The tail terminator presents a binder with a mixed chemical problem: acidic and aromatic side chains lie close together on a surface built from helices, strands and loops. An antibody Fv has to cover the nonpolar groups while leaving charges and backbone polar groups with suitable partners. All binding effects described here are inferred from computed structures, and neither the structures nor the effects have been checked by experiment.

Target sequence: MFSTMHQIVAASRETNSTAPHWFNRSSMRFFNTELQPNIFPIGQRGAIFVTSDYNNDPEDLAYTLRYASRNEEGAFTVTTLDGFGDYESLEDAEDAASAYQRFYREVMNIRD

Starting Fv: VH: QITLKESGPTLVKPTQTLTLTCTFSGFVSDFFVKLDSWIRQPPGKALEWLASINKKDKKYYNPSLKSRLTVTKDTSKNQVVLTMTNMDPVDTATYYCARREPGQRTYWGQGTLVTVSS VL: DIQMTQSPSSLSTSVGDRVTITCRASQDIYNALAWYQQKPGKAPKLLIYDASVLMSGVASRFSGSGSGTDFTFTISSLQPEDVATYFCQQQKNYPYTFGQGTKLEIK

Here is the predicted structure of the unmutated complex.
Amino acid sequence: MFSTMHQIVAASRETNSTAPHWFNRSSMRFFNTELQPNIFPIGQRGAIFVTSDYNNDPEDLAYTLRYASRNEEGAFTVTTLDGFGDYESLEDAEDAASAYQRFYREVMNIRD
Amino acid sequence: QITLKESGPTLVKPTQTLTLTCTFSGFVSDFFVKLDSWIRQPPGKALEWLASINKKDKKYYNPSLKSRLTVTKDTSKNQVVLTMTNMDPVDTATYYCARREPGQRTYWGQGTLVTVSS
Amino acid sequence: DIQMTQSPSSLSTSVGDRVTITCRASQDIYNALAWYQQKPGKAPKLLIYDASVLMSGVASRFSGSGSGTDFTFTISSLQPEDVATYFCQQQKNYPYTFGQGTKLEIK
């Protein structure tokens, strides 16, 4: 189960020789600050989490919902659940993540 | 699954206003709607994004065409409407609507060819 | 605006060959890059998003790679049904611009 950012980062590092862009960008300090409190577990093998990034202005953060998952073969991926920078505030992103967590079966079934 | 269908005139005279409607049918859930978009493709040329509207009614326009475009939605009818003013023969293209849902699940309409000529 | 430059504009090769198409963005788009397949008279079909993530139901011979400004789309072994025009699209910021396309044909 993924319930902490540390678990997600650890899994990413097991499967990738290079740091992922969502973790290793020039705005990493903002990612660490934004990621600290809220992971949204989805079943045993997945979780939704929020990253922040600059659009074209470092004072204008945008928020992306990310989906971390491990398949039955053990392959780990992190994908963009919605669009890049779709959320204008952390609160909006976390509200959406919580709503997806509540309806996780419907979300997963639609994608499959 | 959802189905998208573009409807509107197929022939428009120069200077007229084009109004296109995208109608969504099949499995429809407000919970999963993220972004509805209009994209056009002139014959034999690249796709061009025109406008988008999200669940919260925020609207985004291609800056090169912004003065000519309006996108609106009517959730009671499951419709998204594009209006484009002052049509010109260079605007002849196939016009598509598209819906993005979570996990990048993307649905496109079949497209409708709009010809602008005298 | 973020400009997408796609290469080559057309390509003719044989069944079973490896096909490589590139896209270059005029500025950093991280991995916010999609690849579409479009057959004549049809709407585009999304094959790949996040530069490298295959959509469900897309054949494993299709792949994508890259980040930042340079991106590559590969068909490991060309099949007859892969004849189409392929487009990249950046999905980082408005306007969501497309590459000009690569027309793929079989000799």

Binder residues carry the prefix VH or VL, and unprefixed residues belong to the target. Numbering is sequential along each chain.

In the starting model, VH F31 lies against helical residues A99, Y100 and F103. VH K34, VH K56, VH K58 and VH R100 form salt bridges with D82, D92, E88 and D86, respectively. CDR-H3 hydrogen-bonds to the backbone of L81 and D82, while the light chain covers strand residues T79 and T80 and loop residues H21 and F84.

The first variant is VH G103S + VL Y49K. The CDR-H3 glycine shares a backbone hydrogen bond with L81, and the framework tyrosine rests on T79. Predicted affinity falls, and the starting design is kept. No reliable pose emerges, so the loss cannot be traced to either contact.

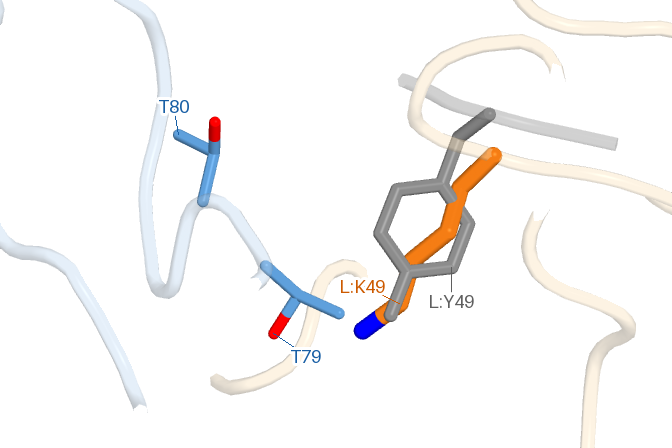
VL Y49K beside T79 and T80, with the old side chain in gray, the new one in orange and target residues in blue. In every panel, a dashed line is a polar contact in that particular model; some don't hold up in repeat predictions, and the text doesn't count them.

VH R105G + VL Y49W removes a CDR-H3 side chain lying against I110 and R111 and enlarges the ring on T79. This variant is predicted to bind much more weakly. Its placement is uncertain; lost arginine packing and crowding by tryptophan are both possible causes.

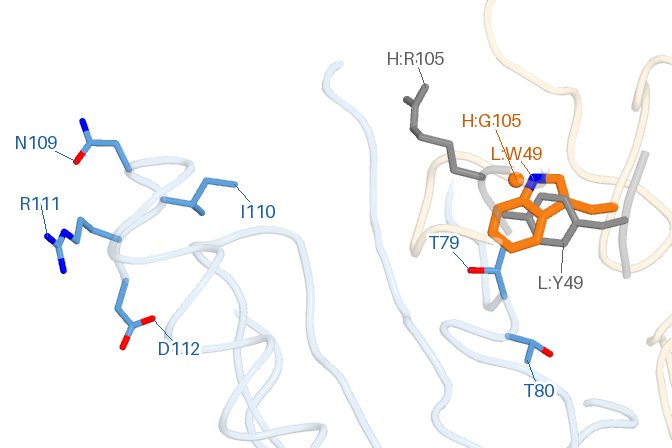
VL Y49W and VH R105G, shown with T79, T80, I110 and R111.

In VL S56R + VL K92T, the original CDR-L2 serine only grazes R111 and D112, whereas the CDR-L3 lysine contacts F84 and hydrogen-bonds to the N55 backbone. The modelled interaction gets weaker. Threonine may be too short to replace the lysine, but there is no dependable geometry to check this against.

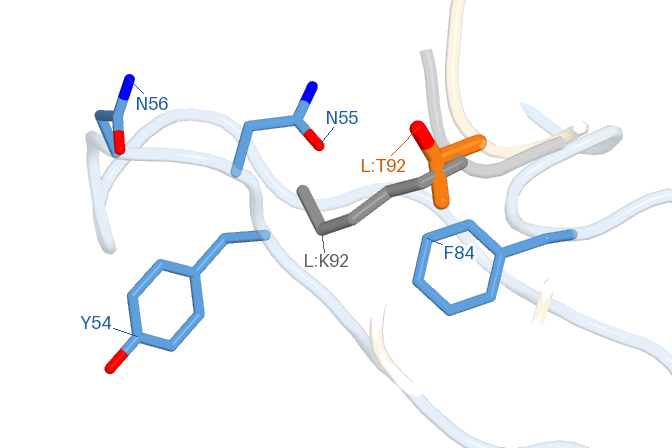
VL K92T near Y54, N55, N56 and F84.

VH V33N replaces a CDR-H1 valine that has no consistent contact with the target. Predicted affinity rises sharply, making this the best design so far and the parent of the next variants. The asparagine sits against D82 and hydrogen-bonds to D82 and Y87, and its backbone bonds to Y100. Neighbouring VH K34 gives up its own contacts with D82 and Y87, including the salt bridge. A compact amide plausibly suits this polar spot better than a branched hydrocarbon, and may help the loop settle against Y100.

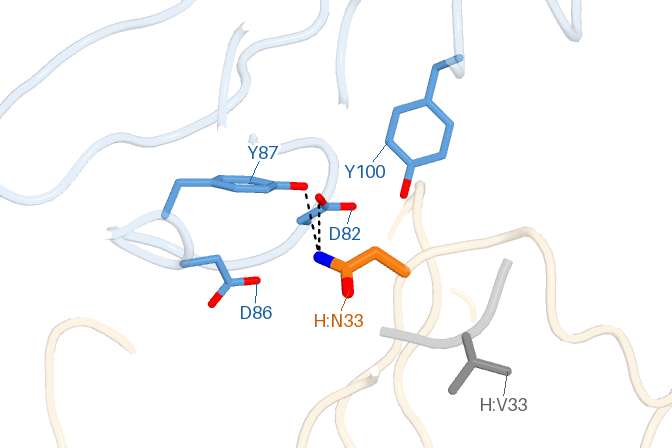
VH V33N among D82, D86, Y87 and Y100.

VH R100K exchanges one positive side chain for another at the CDR-H3 salt bridge to D86. The modelled interaction becomes much weaker. Lysine finds no lasting partner and VH F31 leaves Y100, although the light chain gains contacts with D53 and N55. Charge alone seems insufficient: D86 probably needs the reach and multiple hydrogen-bond donors of arginine.

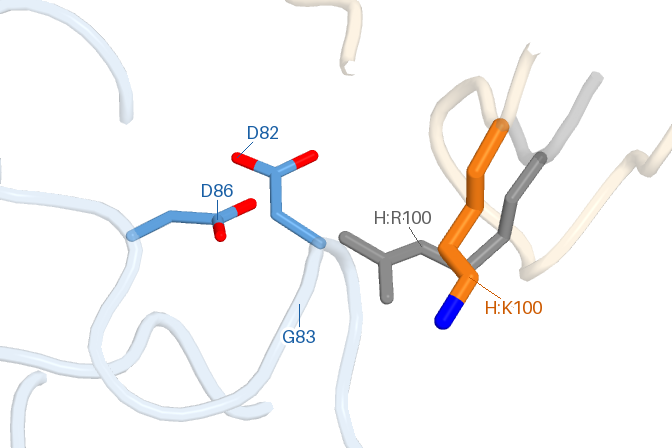
VH R100K beside D82, G83 and D86.

VL N31D places an acid at a CDR-L1 position that, in the best design so far, only brushes R66. Predicted affinity is essentially unchanged, and the mutation is not kept. The aspartate touches and hydrogen-bonds to H21, which VL Y30 also now contacts. The cost of partly burying a charge may cancel these gains.

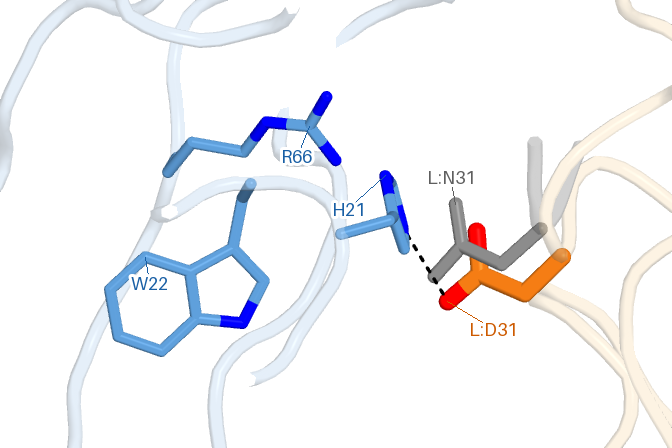
VL N31D with H21, W22 and R66.

VH N33P replaces the asparagine that bonds to D82, Y87 and, through its backbone, Y100. Predicted affinity falls steeply. Proline lies against Y87 and Y100 but makes none of those bonds, and contacts of VH F31 with Y100 and VH P102 with L81 disappear. Its lack of both a polar side chain and a backbone NH is a likely cause.

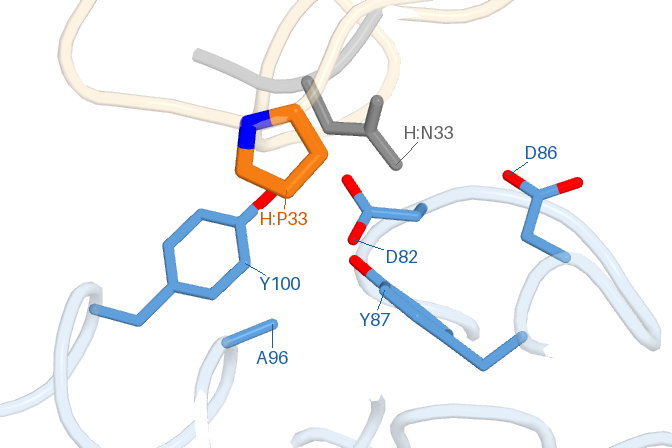
VH N33P surrounded by D82, D86, Y87, A96 and Y100.

VH R100T + VH G103I alters both the arginine paired with D86 and the glycine bonded to the L81 backbone. The pair is predicted to bind far more weakly, with no trustworthy pose. Threonine cannot form the salt bridge, which fits the lysine result, but the branched isoleucine may also contribute.

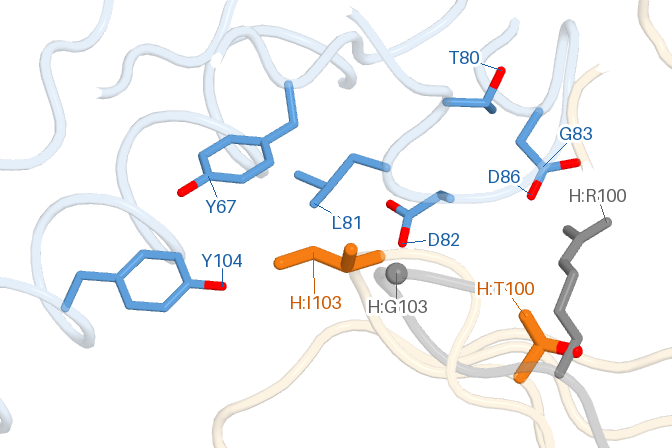
VH R100T and VH G103I, shown with Y67, L81, D82 and D86.

VH P102L + VL K92E changes a CDR-H3 proline nestled against L81 and Y100, together with the lysine on F84. A large drop in predicted affinity follows, and the binding geometry is unresolved. Leucine could loosen the loop, and glutamate could be repelled by nearby D53; the variant does not separate these possibilities.

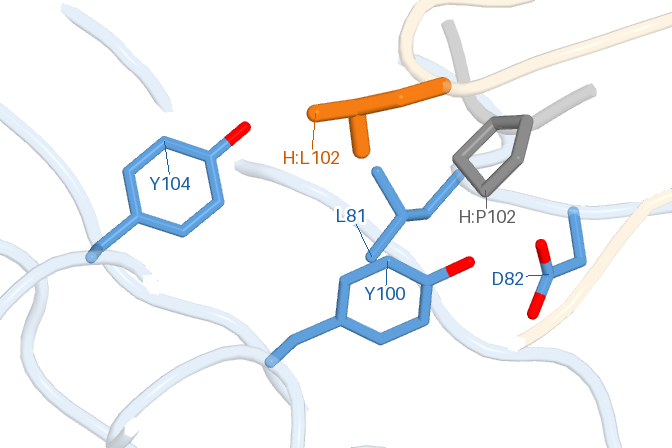
VH P102L near L81, D82, Y100 and Y104.

VL Y30F removes the hydroxyl from a CDR-L1 tyrosine that hydrogen-bonds to D53 and leans on D53 and F84. The modelled interaction is about as strong as before, and tyrosine stays. Phenylalanine retains the packing and adds H21, suggesting that the ring matters more here than the hydrogen bond.

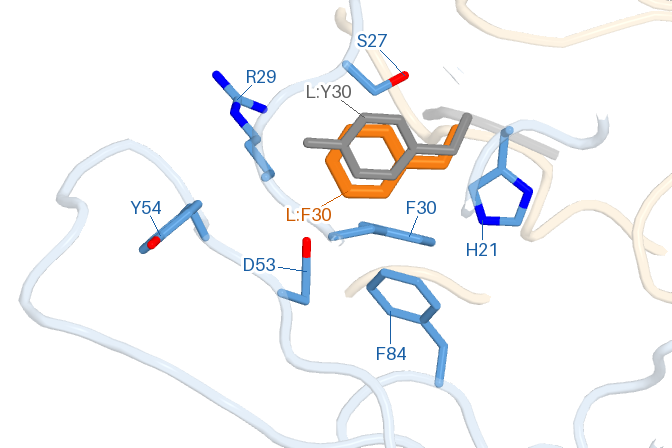
VL Y30F beside H21, D53 and F84.

VH N33Y + VH P102M puts larger residues in place of the asparagine bonded to D82, Y87 and Y100 and the proline on L81 and Y100. This variant is predicted to bind more weakly. Tyrosine makes no stable contact, while methionine reaches Y100 and F103. VH K34 picks up D82 and Y100, and VL Y49 leaves T79. The tyrosine may be too bulky for the asparagine's niche, although its effect is not isolated.

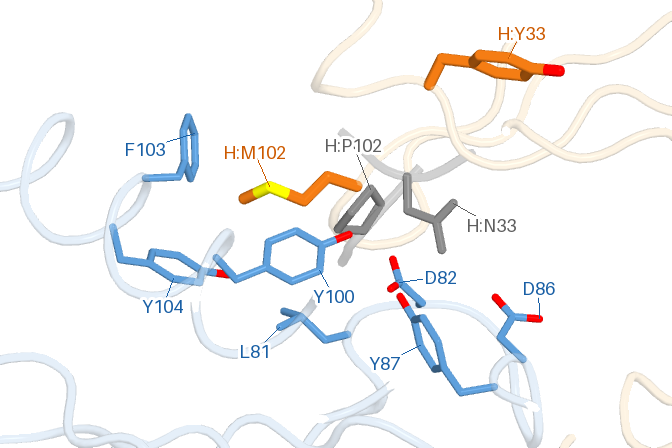
VH N33Y and VH P102M with L81, D82, Y87, Y100 and F103.

VL Y30F + VL K92G changes two residues that touch F84, the first also bonded to D53. Predicted affinity falls substantially. The Fv shifts on the target: phenylalanine moves to P20 and H21, glycine scarcely reaches F84, and VH F31 loses Y100. Because VL Y30F alone is neutral, the glycine is the likelier cause, at least in this combination, perhaps because it leaves F84 poorly covered.

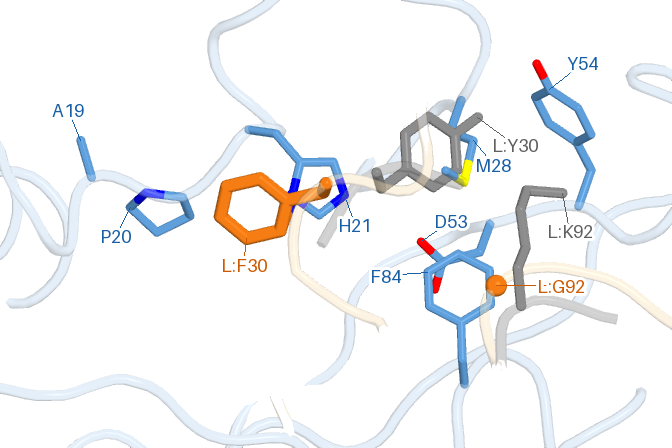
VL Y30F and VL K92G near P20, H21, D53 and F84.

VL N31D + VL K92Y revisits the asparagine near R66 and the lysine on F84. The modelled interaction weakens. Aspartate again bonds to H21, and tyrosine keeps the F84 contact while bonding to the Y54 backbone, so the contacts do not explain the decline. With VL N31D neutral alone, losing a positive charge while adding a negative one may be unfavourable against this acidic target.

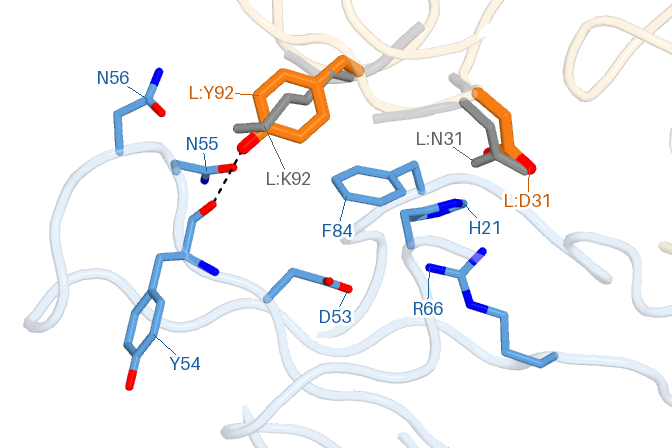
VL N31D and VL K92Y, shown with H21, Y54, R66 and F84.

VL D50Q lengthens and neutralizes a CDR-L2 aspartate that sits against T80 and hydrogen-bonds to both its side chain and its backbone. Binding is predicted to be much weaker. Glutamine touches T79 and T80 but keeps only the backbone bond. Elsewhere, VH N33 trades its bonds to D82 and Y87 for one to D86, and VH F31 leaves Y100. The short carboxylate's double grip may therefore help position both chains.

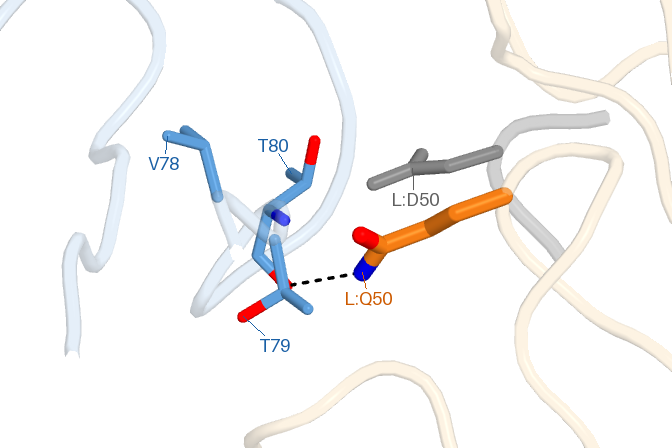
VL D50Q alongside V78, T79 and T80.

VH P102W + VH Q104S replaces the proline on L81 and Y100 and a CDR-H3 glutamine bonded to the backbone of T80 and D82. Predicted affinity stays about level, and the pair is not adopted. Tryptophan lies against Y100 and F103, serine makes only glancing contact, and several surrounding contacts rearrange. Added aromatic packing may offset the lost hydrogen bonds.

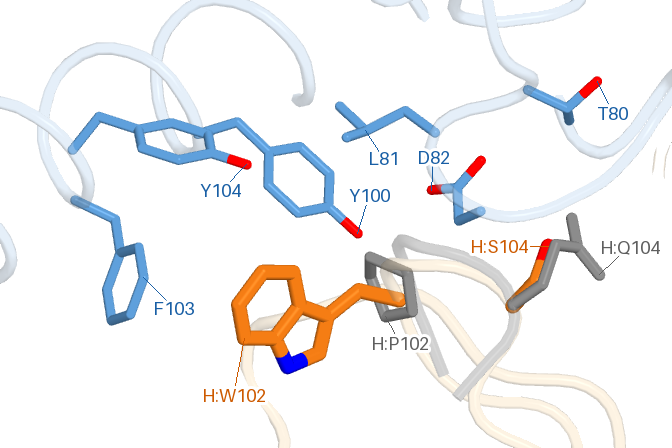
VH P102W and VH Q104S with T80, L81, D82, Y100 and F103.

VL Q91F + VL Y94W changes two CDR-L3 residues, a glutamine that skims F84 and a tyrosine with no persistent contact. The modelled binding strength hardly moves, so neither mutation is retained. Phenylalanine settles on F84, and the tryptophan backbone hydrogen-bonds to N56. These additions bring no net benefit, for reasons the contacts do not reveal.

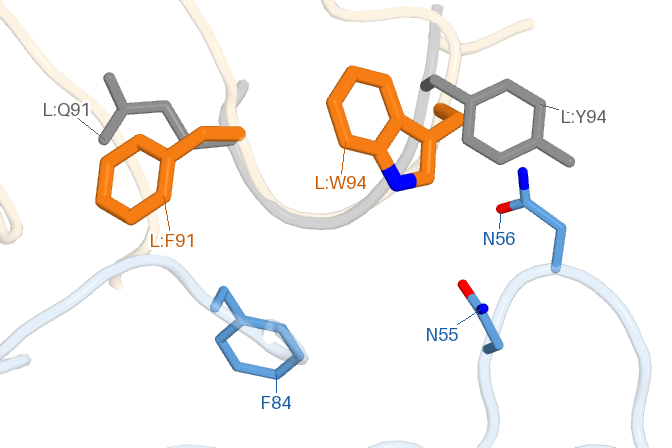
VL Q91F and VL Y94W beside N55, N56 and F84.

VH K34P + VH G103R replaces a CDR-H1 lysine that now has no regular partner and the glycine bonded to the L81 backbone. The variant is predicted to bind more tightly, and both mutations are kept. Arginine preserves the backbone bond and adds packing against Y67, while proline makes no sustained contact. VH R100 gains D82, VH F31 exchanges Y100 for R102, and VH N33 loses its bonds to D82 and Y87. The gain could come from the Y67 contact, from a stiffer CDR-H1, or from both.

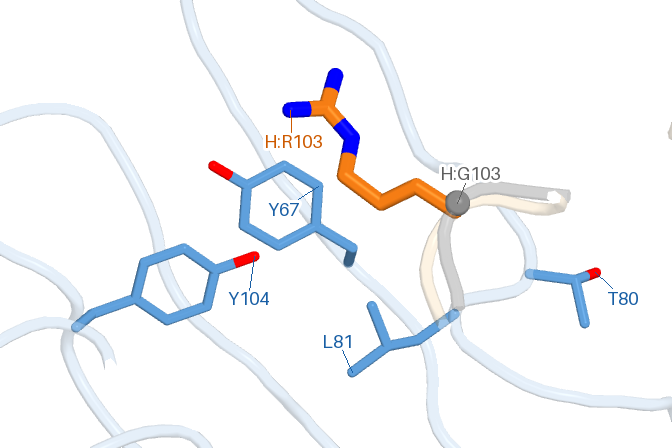
VH G103R near Y67, T80, L81 and Y104.

The best design overall is VH V33N + VH K34P + VH G103R. It is predicted to bind far more tightly than the starting Fv, and confidence in its modelled interface is moderate.

Final Fv: VH: QITLKESGPTLVKPTQTLTLTCTFSGFVSDFFNPLDSWIRQPPGKALEWLASINKKDKKYYNPSLKSRLTVTKDTSKNQVVLTMTNMDPVDTATYYCARREPRQRTYWGQGTLVTVSS VL: DIQMTQSPSSLSTSVGDRVTITCRASQDIYNALAWYQQKPGKAPKLLIYDASVLMSGVASRFSGSGSGTDFTFTISSLQPEDVATYFCQQQKNYPYTFGQGTKLEIK

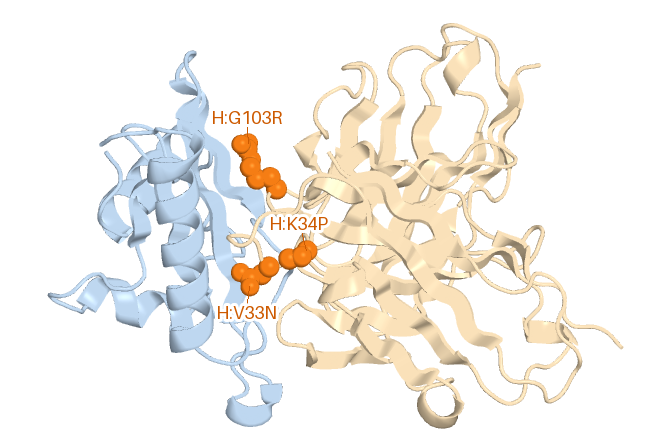
The whole final complex, with the target in pale blue, the binder in pale orange and side chains that differ from the start as orange spheres.

The predictions favor a binder that matches the polar groups from T80 to Y87 closely and covers the aromatic residues around them. The clearest preferences are arginine at VH 100 for D86, aspartate at VL 50 for T80, and asparagine at VH 33. That asparagine keeps only its backbone bond to Y100 in the final model, so its value may lie partly in loop geometry. Arginine at VH 103, which reaches Y67 while holding the L81 backbone, is favored together with proline at VH 34.

Around this core, the favored design has phenylalanines at VH 31 and VH 32 on the helix bearing Y100 and F103, and lysines at VH 56 and VH 58 facing D92 and E88, although none of these four is varied. F84 is covered by lysine at VL 92 and a ring at VL 30, where tyrosine and phenylalanine serve about equally.

The predictions disfavor even modest substitutions at the polar anchors, such as VH R100K and VL D50Q, as well as proline at VH 33. Every variant replacing VL K92 or VL Y49 also has lower predicted affinity, though each carries a second mutation. Extra contacts with H21, N56 or F84 bring no predicted gain by themselves, so side-chain length and hydrogen-bond geometry at the core appear to deserve priority.